# Tuning a nanobody against a Rhodohalobacter protein

The target was a T9SS C-terminal target domain-containing protein from Rhodohalobacter sp. SW132, possibly just one domain of it. The binding site consisted of β-strands and adjoining loops.

Target sequence: MIYDSNRVYIEIGEVATTIAGDEADQLPNEIGLYQNYPNPFNPSTTIRFALPERSNVRLEVYSMLGQRVAVLADENKQAGFHQVEFNASGLASGTYIYRMTAGEEVISRKLTLIK

Starting nanobody: QVQLVESGGGSVQAGGSLRLSCAASGNTSRINTVGWFRQAPGKEREGVAALMTASGTPYYADSVKGRFTVSLDNAKNTVYLQMNSLKPEDTALYYCAASTLYLGSAWRRDDLYDYWGQGTQVTVSA

The two are predicted to dock like this:
């Protein structure tokens, strides 16, 4: 149901720490890489992921031909739910792969940029 | 293929301001991130600020947030670092660097930058 929720709630420049406590009260029980929202997107999207334990996380974006075009995260992150913003203003419209490596786990998904 | 030339460094007393420039030339159309790094004597090089060139989104180290501003002049192919309220601990050799990648929150990773300038010295006296 992508377009029913195409309005993303974002506290721009403000209080991400005061988003209602639902996210603070939930710890993931397994690793997850979620579908970006909005998708398709123009030119910004949010990628959310879940870590059941502290992990070294690398989040990369590749073209369908395998060229790396972005590194959105490359750091140690604690257990919990996380998100990153991706602004693809410099990329051509099309389908891309975003790939999370967390410890030994690798998860990929597709995102669609329509400019 | 991309050349970066920093300028605008110099000596200033604490509380003063300087504006650094990073002029880019060559095959610049594929540059998606420009970063500013600095290295003080005896210390490791550290990220100061970065700019996503297509969106204009800036990133800053906590130590400079509110004092430094990064910006881009597309007509001149030049990225600026406006440094206000300078402190002696800002003394360092400042480098401009560029990446073909969109780096976002990974902007501090200097090993992801493909092109580097020679550096410009900033000295802040007490």
């Amino acid at each position: 149901m992508i377009y029913d929720s195409n309005r993303v709630y974002i506290e721009i420049g403000e209080v991400a720490t005061t988003i209602a406590g639902d996210e603070a009260d939930q710890l993931p029980n397994e690793i997850g890489l979620y579908q970006n929202y909005p998708n398709p997107f123009n030119p910004s999207t949010t990628i959310r992921f879940a870590l059941p334990e502290r992990s070294n996380v690398r989040l990369e974006v590749y073209s369908m031909l395998g060229q790396r075009v972005a590194v959105l995260a490359d750091e140690n992150k604690q257990a919990g739910f996380h998100q990153v913003e991706f602004n693809a203003s410099g990329l051509a419209s099309g389908t891309y792969i975003y790939r999370m490596t967390a410890g030994e786990e690798v998860i990929s998904r597709k995102l669609t940029l329509i400019k | 293929q991309v050349q970066l030339v920093e300028s605008g460094g110099g000596s200033v007393q604490a509380g003063g301001s300087l504006r650094l420039s990073c002029a880019a030339s060559g095959n610049t159309s594929r540059i998606n991130t420009v970063g500013w790094f600095r290295q003080a004597p005896g210390k490791e090089r550290e990220g100061v600020a970065a700019l996503m060139t297509a969106s204009g989104t800036p990133y800053y180290a906590d130590s400079v947030k509110g004092r430094f501003t990064v910006s881009l002049d597309n007509a001149k192919n030049t990225v600026y670092l406006q440094m206000n309220s300078l402190k002696p601990e800002d003394t360092a050799l400042y480098y401009c660097a560029a990446s073909t990648l969109y780096l976002g929150s990974a902007w501090r990773r200097d090993d992801l930058y493909d092109y580097w300038g020679q550096g410009t010295q900033v000295t802040v006296s007490a």

Numbering ran sequentially along each chain, without an antibody scheme. The site spanned target residues Gln67 to Glu75 and Phe86 to Leu91, which the nanobody met mainly through its CDR3 loop. Each mutation was made in the best design so far, the incumbent, and compared with it. All structures and binding changes were computed predictions, not laboratory measurements.

## Trial 1: tyrosine 102 to histidine

The binder's Tyr102, in CDR3, formed backbone hydrogen bonds with target Val69 and Val71 and packed against Ala70, Leu72, Phe86 and Asn87. With histidine, predicted binding was far weaker, and no reliable complex emerged. The smaller, more polar ring probably suited this largely hydrophobic patch poorly.

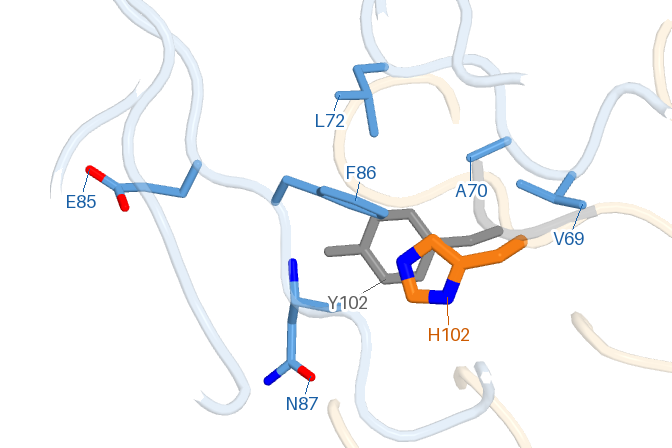
Tyrosine 102 to histidine near target Ala70, Leu72 and Phe86, with the old side chain gray, the new one orange and target residues blue. In every panel, a dashed line is a polar contact in that particular model; the description keeps to bonds found in a majority of the models.

## Trial 2: glycine 104 to asparagine

Gly104 in CDR3 only grazed target Val71. The mutation left predicted binding essentially unchanged and was not kept. Asparagine hydrogen-bonded to the backbones of target Val71 and Glu85 and packed against Leu72, but burying a polar amide may have offset those gains.

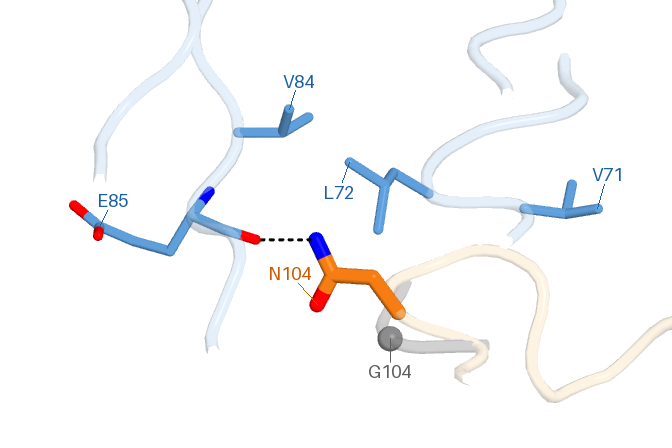
Glycine 104 to asparagine, with target Val71, Leu72 and Glu85.

## Trial 3: serine 55 to aspartate

Ser55 in CDR2 lay at the fringe, brushing target Asn87 and Ser89. Aspartate made predicted binding much weaker and left the docking uncertain. Such faint original contacts did not explain the loss.

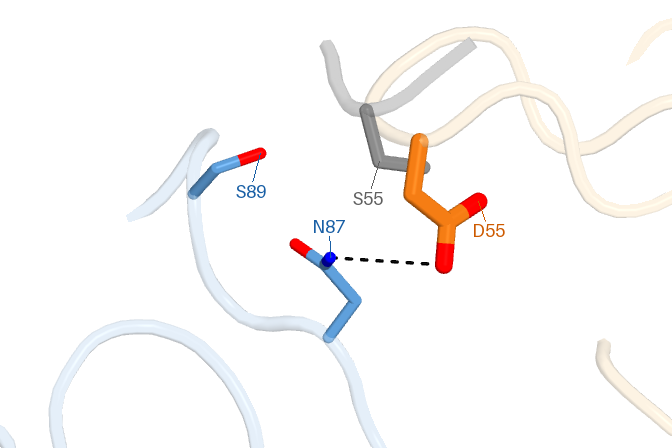
Serine 55 to aspartate, with target Asn87 and Ser89.

## Trial 4: serine 105 to isoleucine

Ser105 in CDR3 hydrogen-bonded to the backbone of target Leu72. Predicted binding became far weaker with isoleucine, and the nanobody found no dependable placement. Isoleucine lacks a hydroxyl and is bulkier, so it may have both removed a bond and crowded the strand.

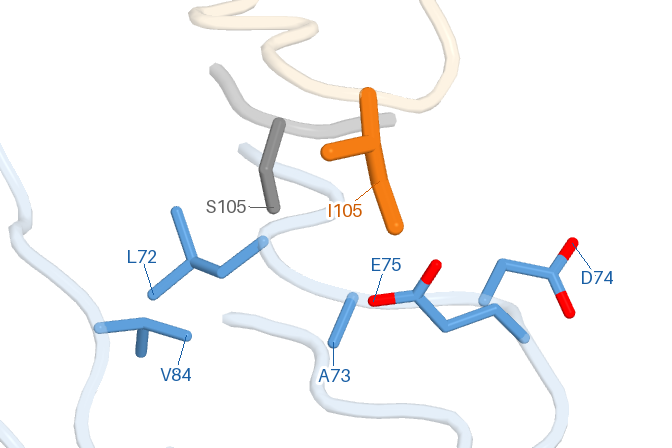
Serine 105 to isoleucine, with target Leu72 through Glu75.

## Trial 5: tyrosine 102 to tryptophan

Tryptophan enlarged the ring that lay against target Ala70, Leu72, Phe86 and Asn87. The result was much weaker predicted binding, without a credible pose. Aromatic character alone seemed insufficient, and the double ring may have been too large.

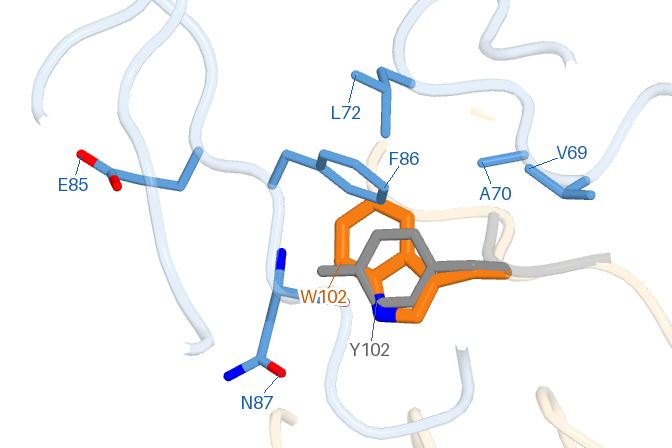
Tyrosine 102 to tryptophan, with target Ala70, Leu72, Phe86 and Asn87.

## Trial 6: tyrosine 102 to asparagine

A short amide took the place of the ring beside target Ala70 and Phe86. Predicted binding was far weaker, and the complex could not be modelled reliably. Asparagine probably offered too little nonpolar surface to cover the patch.

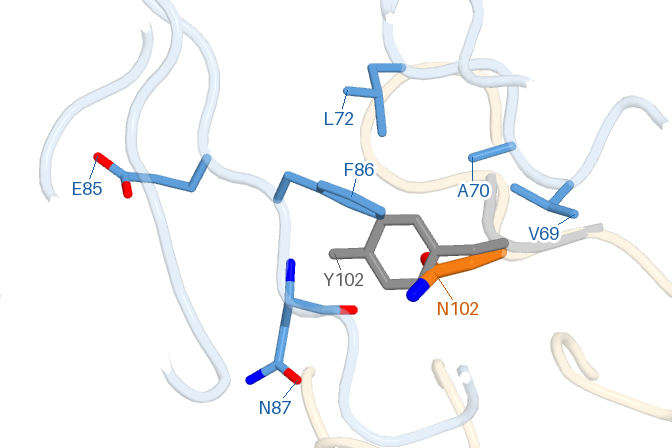
Tyrosine 102 to asparagine, laid onto the earlier design's pose, with target Ala70, Leu72 and Phe86.

## Trial 7: leucine 101 to aspartate

Leu101 in CDR3 rested on target Arg68 and Val69. Aspartate gave far weaker predicted binding and no trustworthy docking. Although a carboxylate could in principle pair with Arg68, leucine's hydrophobic packing apparently mattered more.

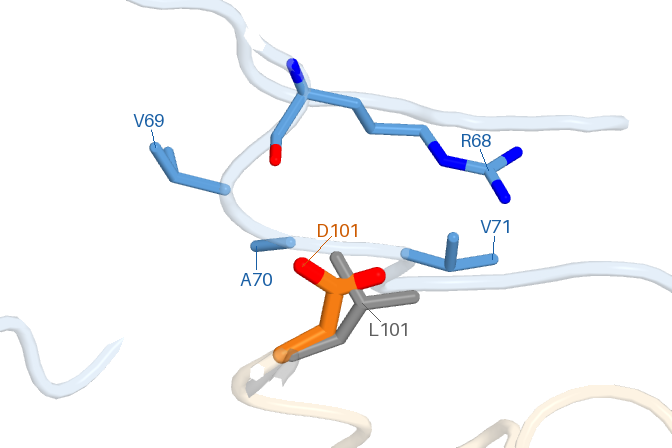
Leucine 101 to aspartate, laid onto the earlier design's pose, with target Arg68 through Val71.

## Trial 8: tyrosine 102 to lysine

Lysine put a flexible, charged chain where tyrosine had covered target Ala70, Leu72 and Phe86. Predicted binding weakened sharply, with no settled pose. The patch offered no acidic partner, so burying the charge was probably costly.

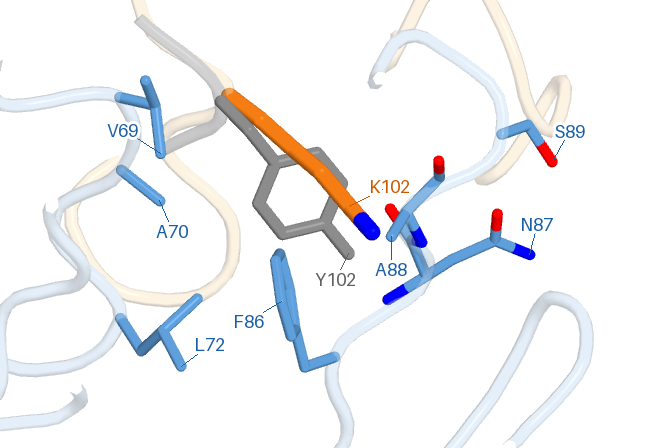
Tyrosine 102 to lysine, laid onto the earlier design's pose, with target Ala70, Leu72 and Phe86.

## Trial 9: leucine 103 to isoleucine

Leu103 in CDR3 made only glancing contact with target Val71 and Leu72. Its isomer produced much weaker predicted binding and an unreliable complex. The contacts did not account for this, though branching next to the backbone may have disturbed the loop's shape.

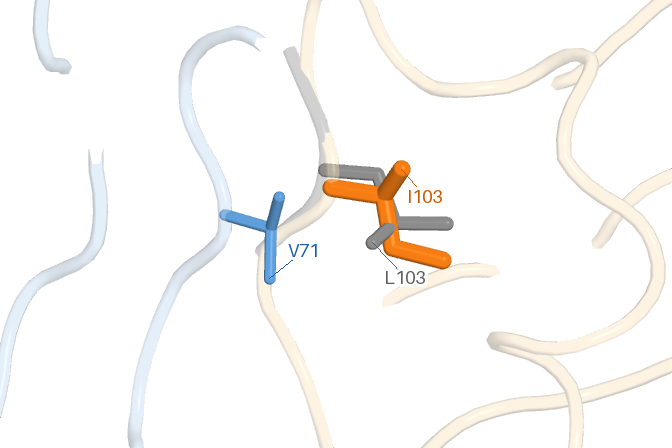
Leucine 103 to isoleucine, with target Val71.

## Trial 10: arginine 109 to lysine

Arg109 in CDR3 formed a salt bridge with target Asp74 but also lay near the like-charged target Arg58. With lysine, predicted binding was far stronger, and the variant became the incumbent.

Lys109 packed against Asp74, without a salt bridge in this model, and no longer approached Arg58. Elsewhere, binder Ala106 gained contact with target Leu72, while binder Asp111 came close to the like-charged Asp74. Relief of the repulsion from Arg58 was a plausible source of the gain.

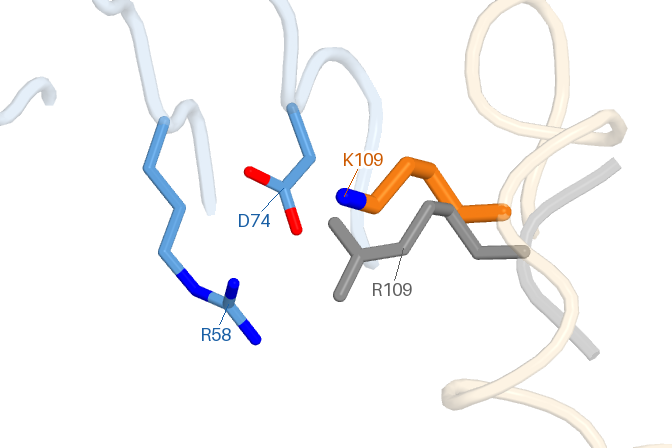
Arginine 109 to lysine, with target Arg58 and Asp74.

## Trial 11: tyrosine 102 to isoleucine

In the incumbent, Tyr102 had its earlier contacts plus a hydrogen bond to the backbone of target Asn87. Isoleucine made predicted binding much stronger and was carried forward alongside Lys109.

Ile102 preserved the backbone bonds to target Val69 and Val71 and still packed against Ala70 and Phe86, but exchanged Leu72 and Asn87 for Ala88 and Leu91. Binder Ala106 left Leu72, and binder Asp111 no longer sat near Asp74. A compact, wholly nonpolar side chain apparently fitted this patch better than a ring, and β-branching may have favored strand pairing.

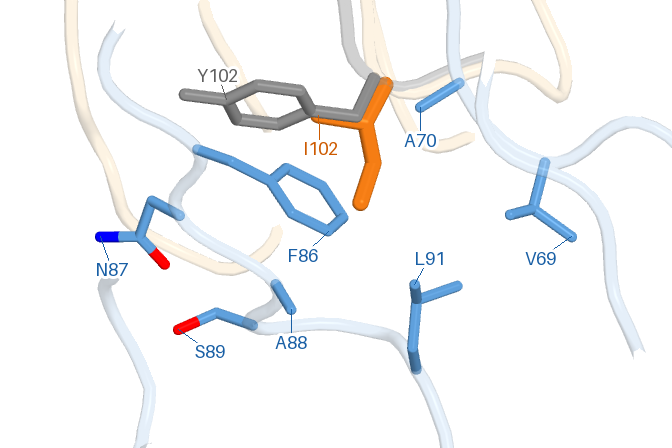
Tyrosine 102 to isoleucine, with target Ala70, Phe86, Ala88 and Leu91.

## Trial 12: isoleucine 102 to arginine

Ile102 sat among target Ala70, Phe86, Ala88 and Leu91. Predicted binding was far weaker with arginine, and no convincing pose remained. Like lysine, it probably brought an unpartnered charge into nonpolar surroundings.

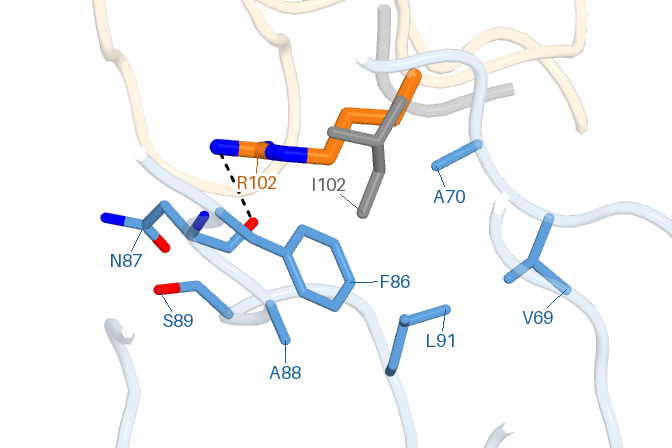
Isoleucine 102 to arginine, with target Ala70, Phe86, Ala88 and Leu91.

## Trial 13: leucine 101 to phenylalanine

By now Leu101 touched target Ala70 as well as Arg68 and Val69. Phenylalanine led to much weaker predicted binding. It kept Arg68 and Val69 but lost Ala70, while binder Leu103 settled against target Val71. These modest changes only partly explained the drop, but suggested that shape mattered as well as hydrophobicity.

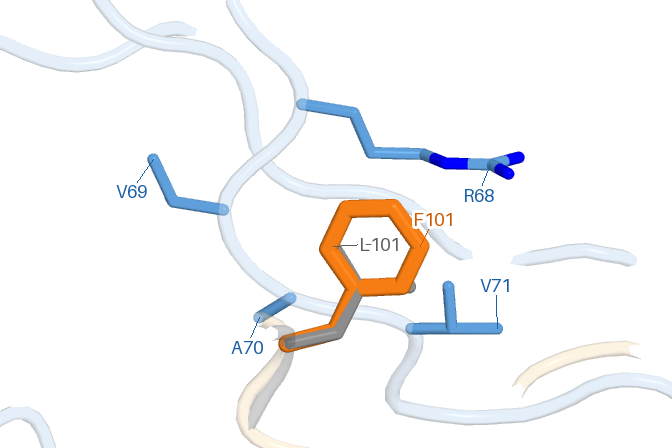
Leucine 101 to phenylalanine, with target Arg68 through Val71.

## Trial 14: leucine 103 to phenylalanine

Leu103 still only skimmed target Val71 and Leu72 in the incumbent. Phenylalanine gave stronger predicted binding and joined Ile102 and Lys109 in the new incumbent.

The ring packed against Val71, and binder Gly104 gained a backbone hydrogen bond to the same residue. Binder Ser105 now bonded to target Leu72 through its own backbone instead of its side chain, and also hydrogen-bonded to Glu75. Larger than isoleucine and not β-branched, phenylalanine may have seated the loop so that it paired further along the target strand.

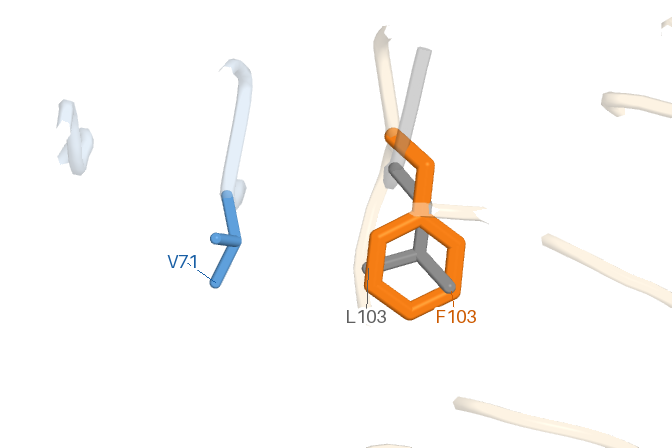
Leucine 103 to phenylalanine, with target Val71.

## Trial 15: leucine 112 to phenylalanine

Leu112 in CDR3 packed against target Val71. Predicted binding stayed about the same with phenylalanine, so the incumbent stood. The ring reached target Arg58, Arg68 and Asp74 as well, and binder Lys109 gained a hydrogen bond to the Asp74 backbone. The added packing was against charged residues, which may have offered little hydrophobic benefit.

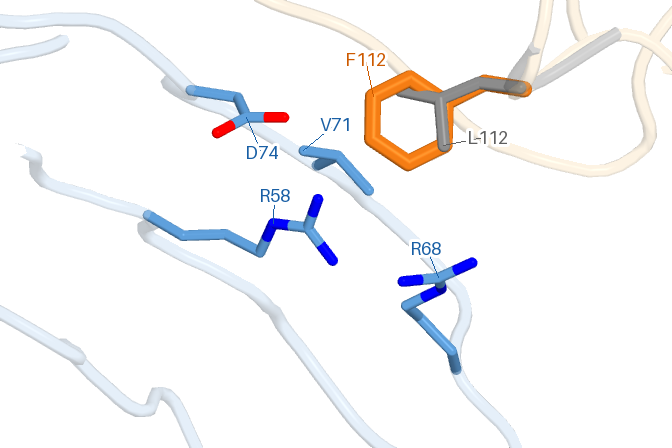
Leucine 112 to phenylalanine, with target Arg58, Arg68, Val71 and Asp74.

## Trial 16: serine 105 to arginine

Ser105 now paired with the backbone of target Leu72 and hydrogen-bonded to Glu75. With arginine, predicted binding was weaker. The backbone bond survived and a salt bridge formed with Glu75, but the new charge also approached target Lys77. Repulsion and bulk may have outweighed the salt bridge; together with isoleucine, this suggested a preference for a small polar residue.

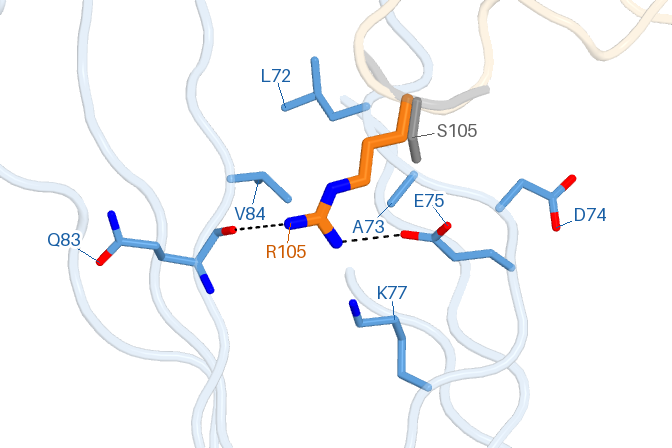
Serine 105 to arginine, with target Leu72, Glu75 and Lys77.

## Trial 17: arginine 30 to leucine

Arg30 in CDR1 had only marginal contact with target Gln67. Leucine made no appreciable difference to predicted binding and was not retained. It had no persistent contact with the target, consistent with a peripheral position.

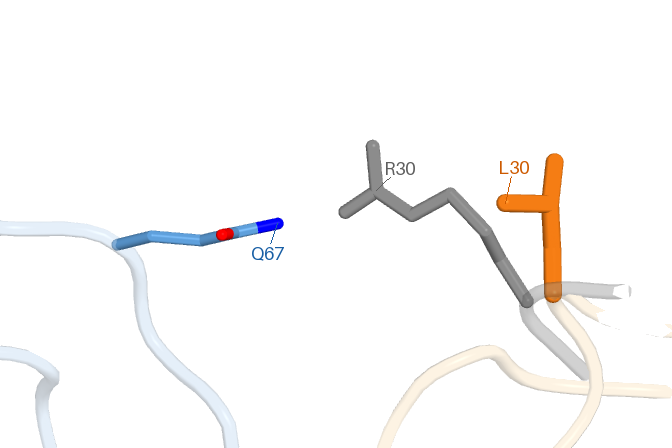
Arginine 30 to leucine, with target Gln67.

## Trial 18: leucine 101 to asparagine

Asparagine substituted a polar group of similar size for the leucine lying on target Arg68, Val69 and Ala70. Far weaker predicted binding followed, with no reliable pose. Since this neutral residue fared as poorly as aspartate had, lost hydrophobic packing seemed a likelier cause than charge alone.

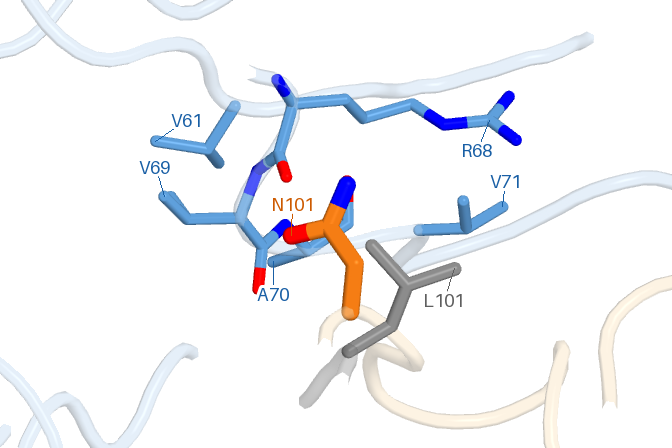
Leucine 101 to asparagine, laid onto the earlier design's pose, with target Arg68 through Val71.

## The resulting design

The best design combined arginine 109 to lysine, tyrosine 102 to isoleucine and leucine 103 to phenylalanine. Its predicted binding was far stronger than that of the start, and its interface was modelled with confidence. In this model, binder Lys109 did form a salt bridge with target Asp74.

Final sequence: QVQLVESGGGSVQAGGSLRLSCAASGNTSRINTVGWFRQAPGKEREGVAALMTASGTPYYADSVKGRFTVSLDNAKNTVYLQMNSLKPEDTALYYCAASTLIFGSAWRKDDLYDYWGQGTQVTVSA

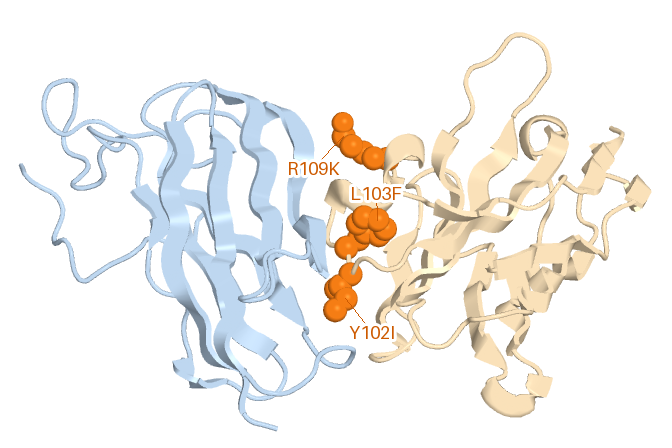
The whole final complex, with the target pale blue, the binder pale orange and side chains that differ from the start as orange spheres.

## What the target wanted from a binder

The predictions favored a CDR3 that paired with the target strand, through backbone bonds from binder positions 102, 104 and 105 to Val69, Val71 and Leu72. Among the side chains tried, they preferred leucine at 101, compact nonpolar isoleucine at 102 against target Ala70, Phe86, Ala88 and Leu91, and phenylalanine at 103 against Val71. They also favored a small polar serine at 105, beside Glu75, and lysine at 109, reaching Asp74 while avoiding Arg58.

They disfavored polar or aromatic replacements at binder position 101; histidine, asparagine, tryptophan or a positive charge at 102; isoleucine at 103; bulk at 105; and aspartate at 55. The mutations tried at 30, 104 and 112 were tolerated, but even where they added contacts, predicted binding was no stronger.